The target is a bacterial tRNA uridine(34) hydroxylase, an enzyme that modifies the wobble base of certain tRNAs.

Target sequence: MNNICIISFYKFVTILNLEELKIQIENICSKFDTKGTILIAPEGINGTIEGSKNNIKKFLETLKNNKKFSDIIPKYSYSSKDSFNRMKVRLKKEIVTIGNTEVNPNKYIGKYIEPNDWNELISDPNTILIDTRNEYEVAIGTFKGAINPKTKSFRDLPNWIKNNLENEDDDYKNKKIAMFCTGGIRCEKSTSYLVQKGFTNVSHLKGGILKYLENIPKKKSLWDGECFVFDQRVSVAEELKPGSYLMCHGCRMPLKPEDTKLKSYIHGVSCKYCHNKKSAESKKRYADRQKQINLALERGEKHMGSKPMASSTVTRKTNG

The site considered here spans strands, loops and helices. It mixes nonpolar residues, such as Ile6, Phe84 and Phe230, with many basic ones, including Arg86, Lys88, Arg90, Arg155 and Arg252. The binder is a 64-residue minibinder with two helices joined by a loop.

Starting sequence: MDETEKLIRKMLEVLFEIFDIIYHMAKLAGGETPVDRYIYDMLEDELEDDIEEFRELLKEYLSR

Folding the sequences together gives this model.
């Protein structure tokens, strides 16, 4: 049963009294028994926390009493197990690490493009379209014509920009550049980086891929494939319909249904990406875990009746 | 508290956080859900930050 509420939220807003805010947020977290991580930096706040649905609601209400955070719209997820051991509120240089603290989305940012205006922008052959997400996300879907930087982490994107965009001549800095990510946070930092480096025509998709897929019907959509999401669905398609991708319980890579028919695929243990990377002892450990999950599902189906999850996997128990 | 003691205390705090993050990541290894993957990736970023901070603090201490 998915009774643990998880929220992720962020806001770029100038914060001057970092230590005071840290203490205030720690007190709210203690009062409502939340666990997770909240990062506070001069540029803003970024948090992922879990708790009971009621306590998360109270946390959000209290947080939003601060005028700086009154407009935060969190993303919700649900789980049957704890994902965090404790509550941490940390002071950081950046709430989304790009590796340059002079980057300031509160002062410099690319032009926001509404979903309804996006297709015209990216259909222009003069537009350099960049997917700012990591390789595993790009692999299951992207906008037609998008450049895949092939990053493993968002921290790697500035180096890609340096090597592929900044080293061109000055006329290159005037080219139309469009960036996108799933929900927009990465693009707020990456477009700010480009603007600060002297790029004059930088845009990003307002609300990210998810807002686009929600608002643009399939026959008008320039999205190719599915969009990876960090929740039970694993992936979504146009109109936010559930996608077809599954998740490897062994390595967390998204898998097509066809990938589960490969010899390298062992449910709950390994897949084409990780079969050769796991020891026999590791595979046995994953197999034992999967056996316990299967037994738990059988008990749950008898109690509550069937409620199959779309692309989500069964819960697993982790050792503390 | 003198400056050397403050530096040592800060180094120990960072080291403790590194161990805690490693322990948490070990619990999430193999992650069954996209949420577990998100949290693991977030912790990996935090770990890289803390390791770099520890290196900076260590360099400062050794230069005394």
């Amino acid at each position: 049963m998915n009774n643990i509420c998880i929220i992720s939220f962020y806001k770029f807003v100038t914060i001057l009294n970092l230590e005071e805010l840290k203490i205030q947020i720690e007190n709210i977290c203690s009062k409502f028994d939340t666990k997770g991580t909240i990062l506070i930096a001069p540029e803003g706040i970024n948090g992922t926390i879990e708790g009971s649905k009621n306590n998360i609601k109270k946390f959000l209400e209290t947080l939003k009493n601060n005028k700086k955070f009154s407009d935060i719209i969190p993303k919700y997820s649900y789980s049957s197990k704890d994902s965090f051991n404790r509550m941490k509120v940390r002071l950081k240089k950046e709430i989304v690490t790009i590796g340059n603290t002079e980057v300031n989305p509160n002062k410099y940012i690319g032009k926001y493009i509404e979903p309804n205006d996006w297709n015209e922008l990216i259909s222009d052959p003069n537009t350099i379209l960049i997917d700012t997400r990591n390789e595993y996300e790009v692999a299951i879907g992207t906008f037609k014509g998008a450049i895949n930087p092939k990053t493993k982490s968002f921290r790697d994107l500035p180096n890609w920009i340096k090597n592929n965009l900044e080293n061109e001549d000055d006329d290159y800095k005037n080219k139309k550049i469009a960036m996108f990510c799933t929900g927009g946070i990465r693009c707020e930092k990456s477009t700010s980086y480009l603007v600060q480096k002297g790029f004059t025509n930088v845009s990003h998709l307002k609300g990210g891929i998810l807002k686009y897929l929600e608002n643009i019907p399939k026959k008008k959509s320039l999205w190719d494939g599915e969009c990876f999401v960090f929740d039970q669905r694993v992936s979504v398609a146009e109109e936010l319909k559930p996608g077809s991708y599954l998740m490897c319980h062994g390595c967390r890579m998204p898998l097509k249904p066809e990938d589960t028919k490969l010899k390298s695929y062992i449910h709950g243990v390994s897949c084409k990406y990780c079969h050769n990377k796991k020891s026999a002892e590791s595979k046995k450990r994953y197999a034992d875990r999967q056996k316990q999950i299967n037994l738990a599902l059988e008990r749950g189906e008898k109690h509550m009746g069937s409620k199959p999850m779309a692309s989500s996997t069964v819960t697993r128990k982790t050792n503390g | 508290m003198d400056e050397t003691e403050k530096l040592i205390r800060k180094m120990l705090e960072v080291l403790f956080e590194i161990f805690d993050i490693i322990y948490h990541m070990a619990k999430l290894a193999g992650g069954e859900t996209p949420v577990d993957r998100y949290i693991y990736d977030m912790l990996e970023d935090e770990l890289e930050d803390d390791i770099e901070e520890f290196r900076e603090l260590l360099k400062e201490y050794l230069s005394r």

Every judgment of binding below, like every structure, comes from computation and not from experiment. Each step modifies the parent sequence, meaning the best design so far, and is compared with it. At the outset, the model cannot place the binder on the target with confidence.

The first step combines F16M and L28E in helix 1, and predicted affinity is lower. One substitution trades an aromatic ring for a flexible chain, and the other puts a charge in place of a hydrophobic group. Neither design has a reliable pose, so contacts cannot explain the difference. Both substitutions are dropped.

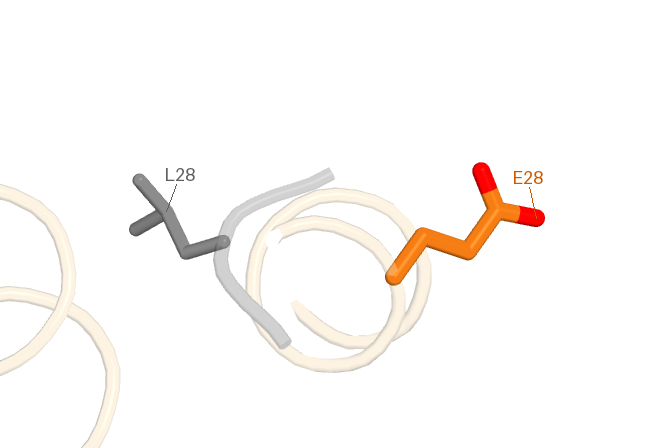
L28E is shown with the old binder laid onto the new pose, the old side chain gray and the new one orange; target residues, blue in close-ups, are too distant to appear. Throughout, dashed lines are the polar contacts of just the one model drawn; the discussion ignores those that don't recur across predictions.

L28M, paired with Y40S in helix 2, is inferior by the score. Position 28 stays nonpolar this time, while position 40 loses its ring. The binder's placement remains uncertain and offers no explanation, and the starting design remains the parent sequence.

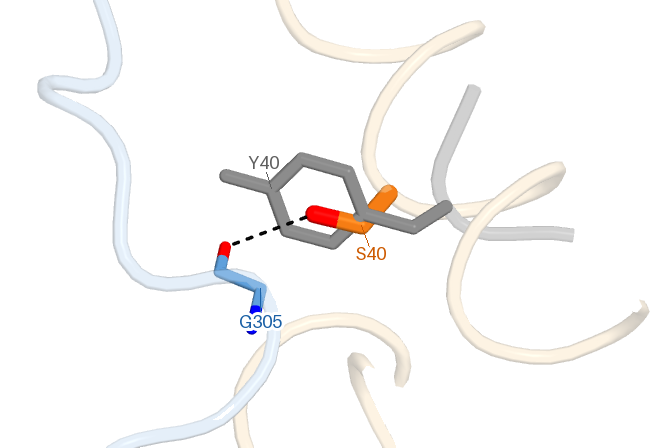
Y40S appears near target Gly305, with the old binder superimposed on the new pose.

With V35W and Y40D, both in helix 2, the design is less likely to bind, by the model. A small branched side chain becomes a bulky indole, and a tyrosine becomes an acid. There is still no dependable interface in which to judge either change, and neither is kept.

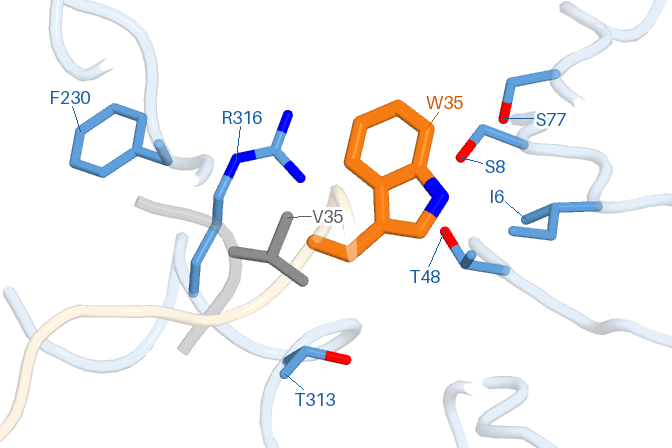
V35W is shown among target residues including Ile6, Ser8, Thr48, Ser77 and Phe230.

The next step makes H24D and A26S in helix 1, and predicted affinity is higher. A well-defined pose now emerges, in which binder Asp24 hydrogen-bonds to target Asn85 and forms a salt bridge with Arg86. Binder Ser26 has no persistent partner on the target. An acid facing a basic loop is the more plausible cause of the gain, although the substitutions are not tested separately. Both enter the parent sequence.

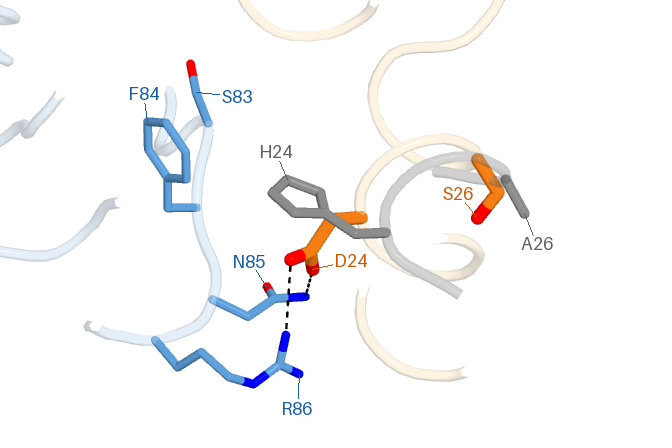
H24D and A26S are shown beside target Ser83, Phe84, Asn85 and Arg86.

D24E with Y40R leaves predicted affinity about the same. The longer Glu24 pairs with target Arg86 and Lys88 but gives up the hydrogen bond to Asn85. Binder Tyr40 had rested against target Arg252, where Arg40 now brings two positive charges together. Elsewhere, binder Glu17, Tyr38 and Glu46 gain polar contacts, while Leu28 leaves target Ser83. Gains and penalties may cancel, and the parent sequence stands.

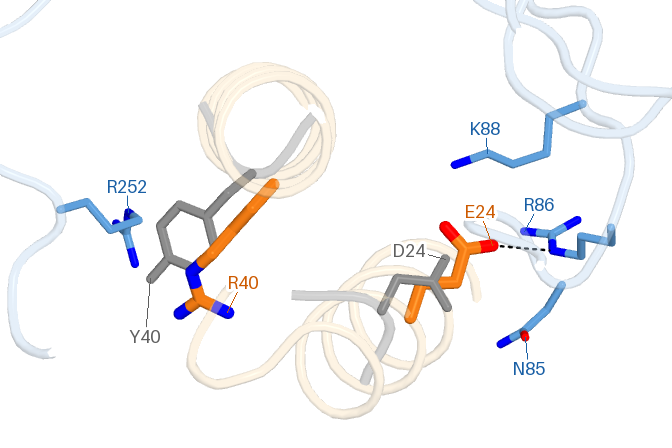
D24E and Y40R appear with target Asn85, Arg86, Lys88 and Arg252.

A variant carrying A29E in the loop and D49N in helix 2 is roughly equivalent by the score. Position 29 only grazes target Arg252, Tyr286 and Arg289 with either side chain, so the added charge finds no firm partner. At position 49, salt bridges to target Lys92 and Arg155 give way to hydrogen bonds with Thr97 and Arg155, which may be a fair exchange. Neither substitution is retained.

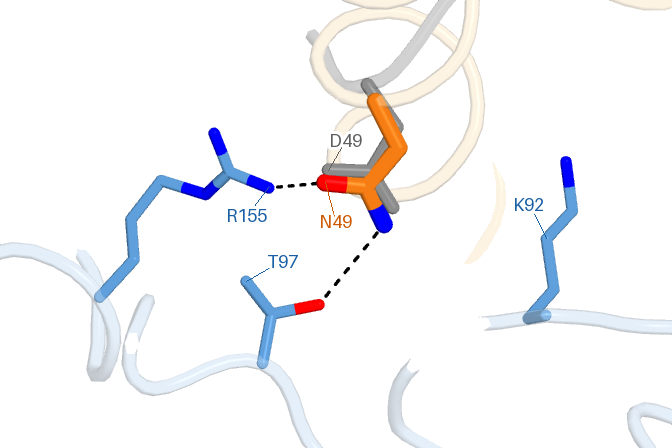
D49N is shown with target Lys92, Thr97 and Arg155.

E48I, alone in helix 2, makes the design more likely to bind, by the model. Glu48 both lay against target Arg155 and formed a salt bridge with it; isoleucine keeps only the packing. Arginine has a hydrocarbon stem as well as a charged tip, so a nonpolar neighbour can suit it. The benefit may also be indirect: binder Glu17 and Glu46 gain salt bridges to target Arg86 and Lys88, respectively, while binder Asp24 loses its bridge to Arg86. Ile48 is carried forward.

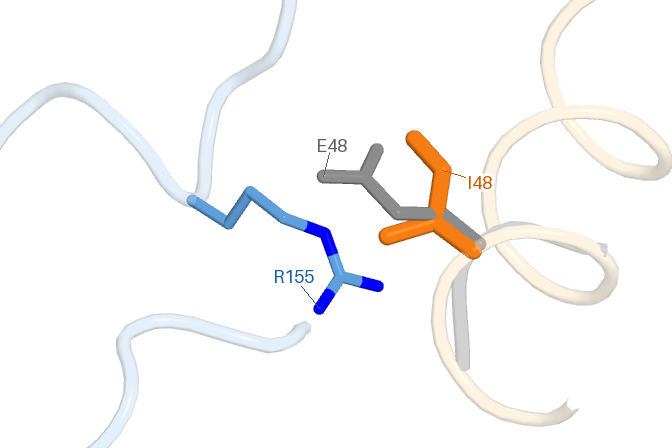
E48I is shown next to target Arg155.

Predicted affinity is far lower after K27I in helix 1 and R37E in helix 2, and the pose becomes uncertain. In the parent sequence, the backbone of Lys27 hydrogen-bonds to target Lys81. Binder Arg37 lies against target Tyr136 and Arg252 and hydrogen-bonds to the latter's backbone. Reversing a charge so close to another arginine looks attractive, but these contacts may be worth more than the repulsion costs. K27I could share the blame, and both are discarded.

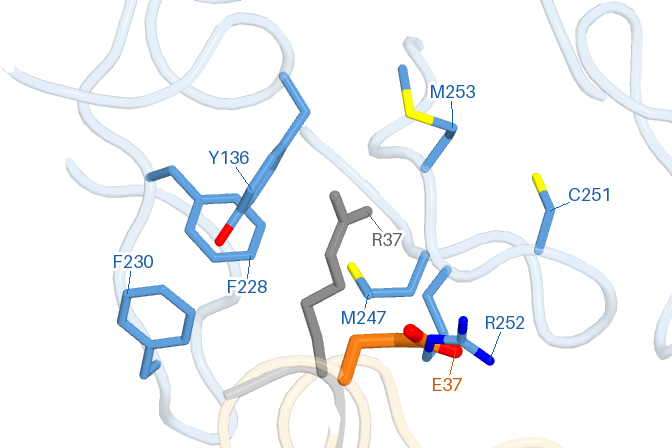
R37E, overlaid on the earlier pose, is surrounded by target residues including Tyr136, Phe230, Met247 and Arg252.

The single substitution E17Y in helix 1 is greatly inferior by the score. It removes the salt bridge from binder Glu17 to target Arg86, and the model no longer settles on a placement. Since binder Asp24 has already lost its own bridge to Arg86, this parent sequence may depend on Glu17 to hold that arginine. The glutamate stays.

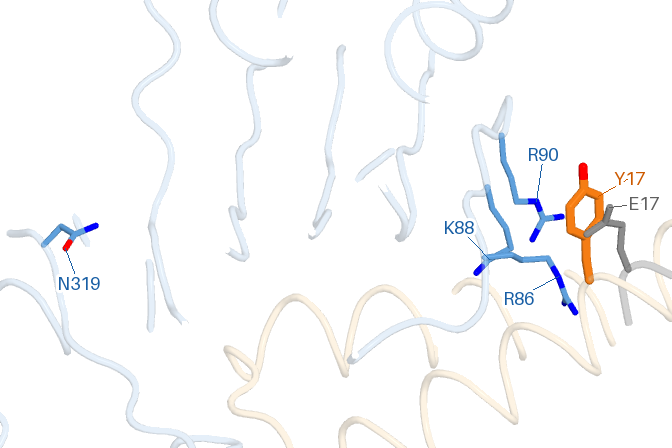
E17Y appears with target Arg86, Lys88, Arg90 and Asn319.

Y23E in helix 1 and Y38F in helix 2 together give higher predicted affinity. Tyr23 had leaned on target Asn85, whereas Glu23 forms a salt bridge with Arg86. Phe38 keeps the tyrosine's packing against target Ser8, Thr48 and Phe230, suggesting that the hydroxyl is dispensable. Other contacts shift as well. Binder Asp20 gains a backbone hydrogen bond to Arg86 and packing against Lys88, Asp24 exchanges packing on Phe84 for a hydrogen bond to Asn85, and Glu17 releases Arg86. Neither substitution can be credited alone, and both are adopted.

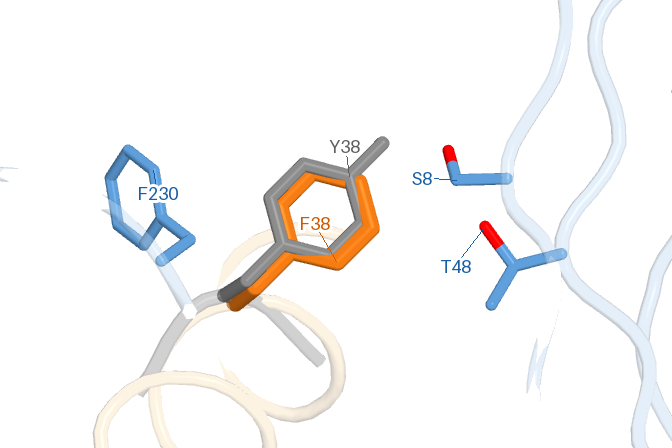
Y38F is shown against target Ser8, Thr48 and Phe230.

E17Y now returns alongside E32P in the loop, and the result is superior by the score. Tyr17 lies against target Lys88 and Arg90, replacing the glutamate's salt bridges to them. Pro32 touches target His249 just as Glu32 did, and may stiffen the loop. Binder Leu43 gains contact with target Phe84, although Asp20 loses its hold on Lys88 and Lys27 its hydrogen bond to the Phe84 backbone. Why should a tyrosine that fared so badly be accepted now? Perhaps position 17 is free to change once it no longer serves Arg86, or perhaps the proline outweighs a cost. Both join the parent sequence.

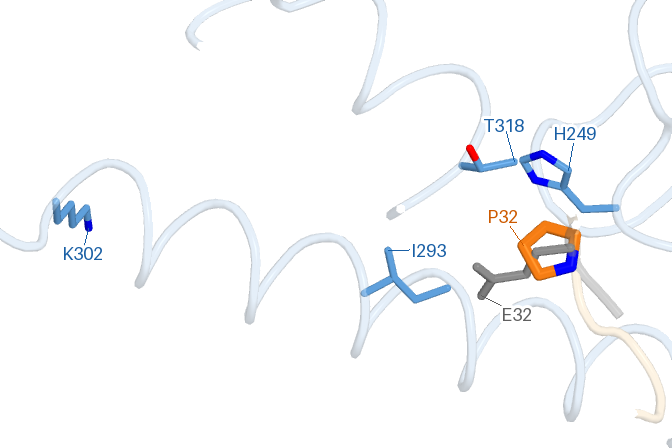
E32P appears with target His249, Ile293, Lys302 and Thr318.

Y17F makes the design much less likely to bind, by the model. The ring still rests on target Lys88 and Arg90, and binder Phe38 even regains contact with target Thr48, so the contacts do not account for the drop. The hydroxyl is the only chemical difference, and its polarity may suit these charged surroundings. Tyr17 is kept.

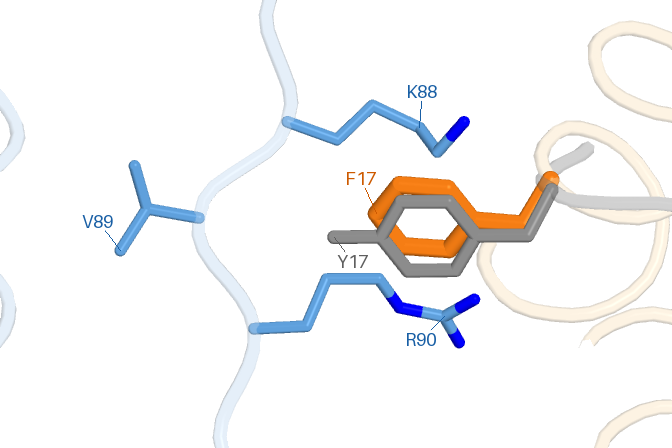
Y17F is shown beside target Lys88, Val89 and Arg90.

Combining Y17M with R37L gives far lower predicted affinity and no trustworthy pose. Methionine removes the ring that lay on target Lys88 and Arg90. Leucine lacks the reach of Arg37, which touched target Tyr136, Met247 and Arg252, and its side chain cannot donate a hydrogen bond to the Arg252 backbone. Either loss could be responsible, and the parent sequence is unchanged.

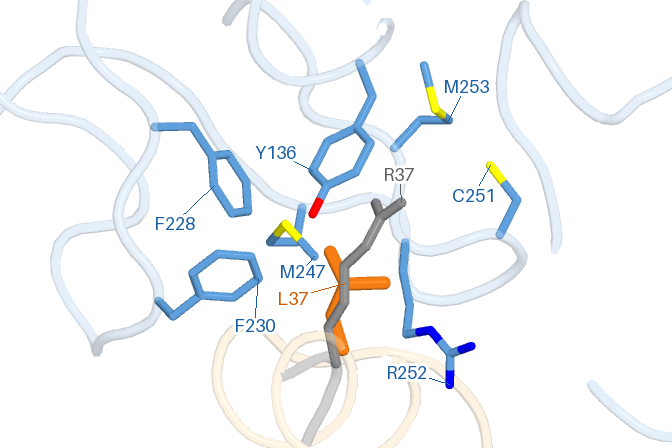
R37L is laid onto the earlier pose, near target residues including Tyr136, Met247 and Arg252.

With E46H and E52F in helix 2, the design is about as likely to bind as before, by the model. His46 trades a salt bridge with target Arg90 for packing against Leu39, while position 52 only brushes target Arg155 in either form. Binder Asp20 and Asp24 gain salt bridges to target Lys88, which may offset both the lost bridge and the withdrawal of binder Lys27 from Asp82 and Ser83. The pair is not carried forward.

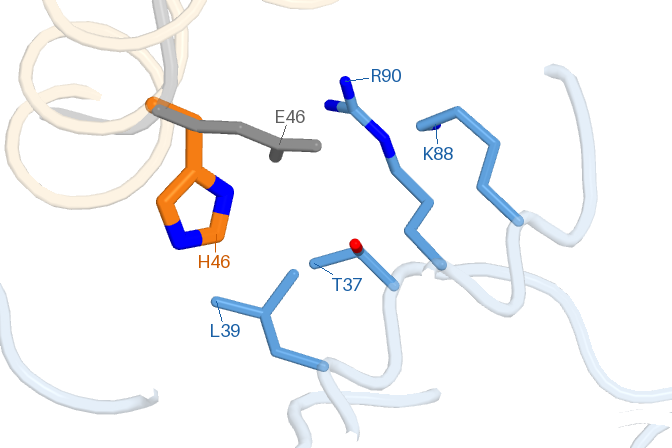
E46H appears among target Thr37, Leu39, Lys88 and Arg90.

S26E and L28N, near the end of helix 1, prove far inferior by the score, and the binder's placement becomes unreliable. Ser26 had no lasting target contact, whereas Leu28 rested on target Ser83. Losing that packing may matter, as may asparagine's weak preference for helices, but an effect of the new charge cannot be excluded. Both are rejected.

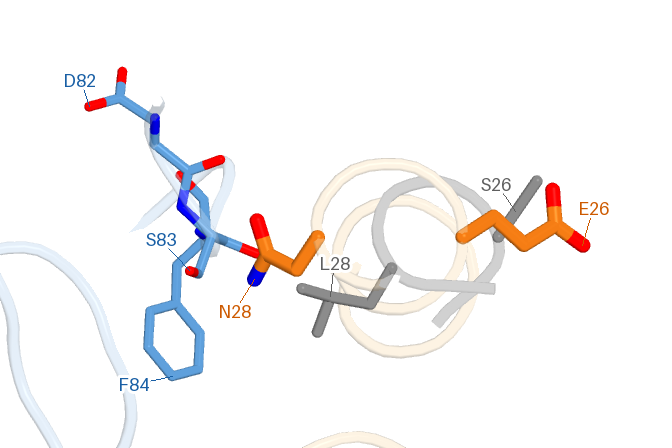
L28N and S26E are superimposed on the earlier pose beside target Asp82, Ser83 and Phe84.

Predicted affinity is lower with F38Y and E46N. Tyr38 keeps the ring's contacts with target Ser8 and Phe230 and adds a hydrogen bond to Ser8. Asn46 forfeits the salt bridge to target Arg90 and scarcely reaches Thr37 and Leu39, though binder Asp24 gains a bridge to Lys88. Unlike histidine, asparagine brings little packing in return for the lost charge, which could explain the decline; the restored hydroxyl may also be costly to strip of water. The parent sequence is retained.

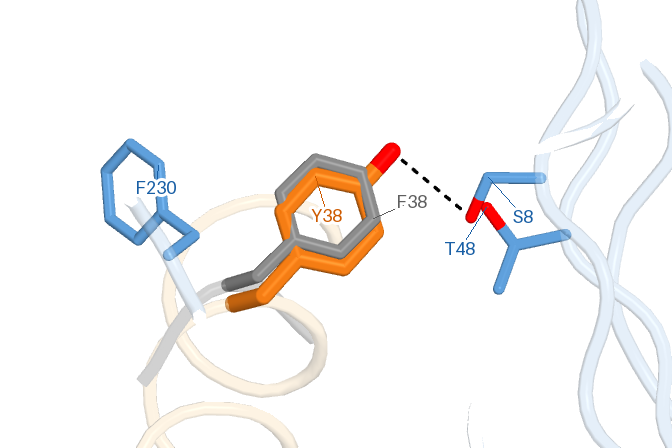
F38Y is shown with target Ser8, Thr48 and Phe230.

F38L with L43M, both in helix 2, leaves the design far less likely to bind, by the model, and without a settled pose. Phe38 had fitted against target Ser8 and Phe230, and Leu43 against target Phe84. Both replacements are nonpolar, which suggests that shape matters beyond hydrophobicity at one or both positions. Neither is kept.

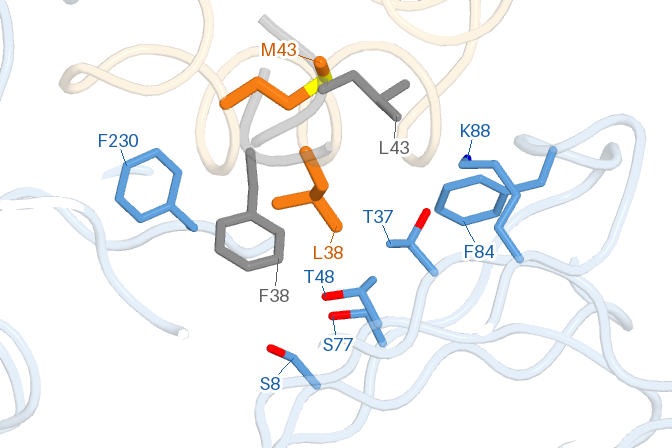
F38L and L43M are overlaid on the earlier pose, with target residues including Ser8, Thr48, Phe84 and Phe230.

The best design is therefore the one formed when E17Y and E32P are added to Y23E, H24D, A26S, Y38F and E48I. Its predicted affinity is far higher than that of the starting design, and its interface is modelled with confidence.

Final sequence: MDETEKLIRKMLEVLFYIFDIIEDMSKLAGGPTPVDRFIYDMLEDELIDDIEEFRELLKEYLSR

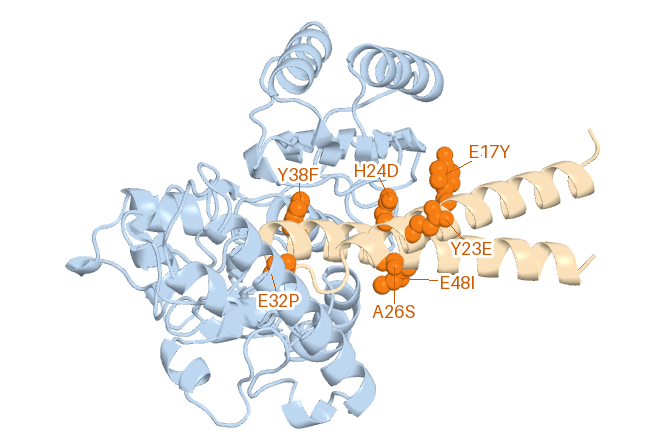
The final complex shows the target in pale blue and the binder in pale orange, with side chains that differ from the start as orange spheres.

For this target, the predictions favor a nonpolar core bordered by acids. On helix 2, binder Pro34 and an aromatic Phe38 meet target Phe230, while Ile39, Met42 and Leu43 gather around target Phe84. Among the binder's acids, Asp20 pairs with Arg86, Asp45 and Asp49 with Arg155, Glu46 with Arg90, and Asp50 with Arg90 and Lys92, while Asp24 hydrogen-bonds to Asn85. Positions 46 and 49 appear to tolerate neutral residues that supply replacement contacts. Binder Glu23 and Ser26 arrive in favorable pairs but have no steady contact in the final interface.

The target's basic residues also serve as packing surfaces. The model favors binder Ile48 against Arg155 and, in the final background, Tyr17 against Lys88 and Arg90. The best design also retains Arg37 and Tyr40 against target Arg252, with Pro32 beside target His249. The predictions argue against phenylalanine at position 17 and suggest keeping an acidic partner for target Arg86. On the less certain evidence of paired substitutions, they also discourage replacing binder Arg37, making Leu28 polar, or reshaping Phe38 and Leu43, even with other hydrophobic side chains.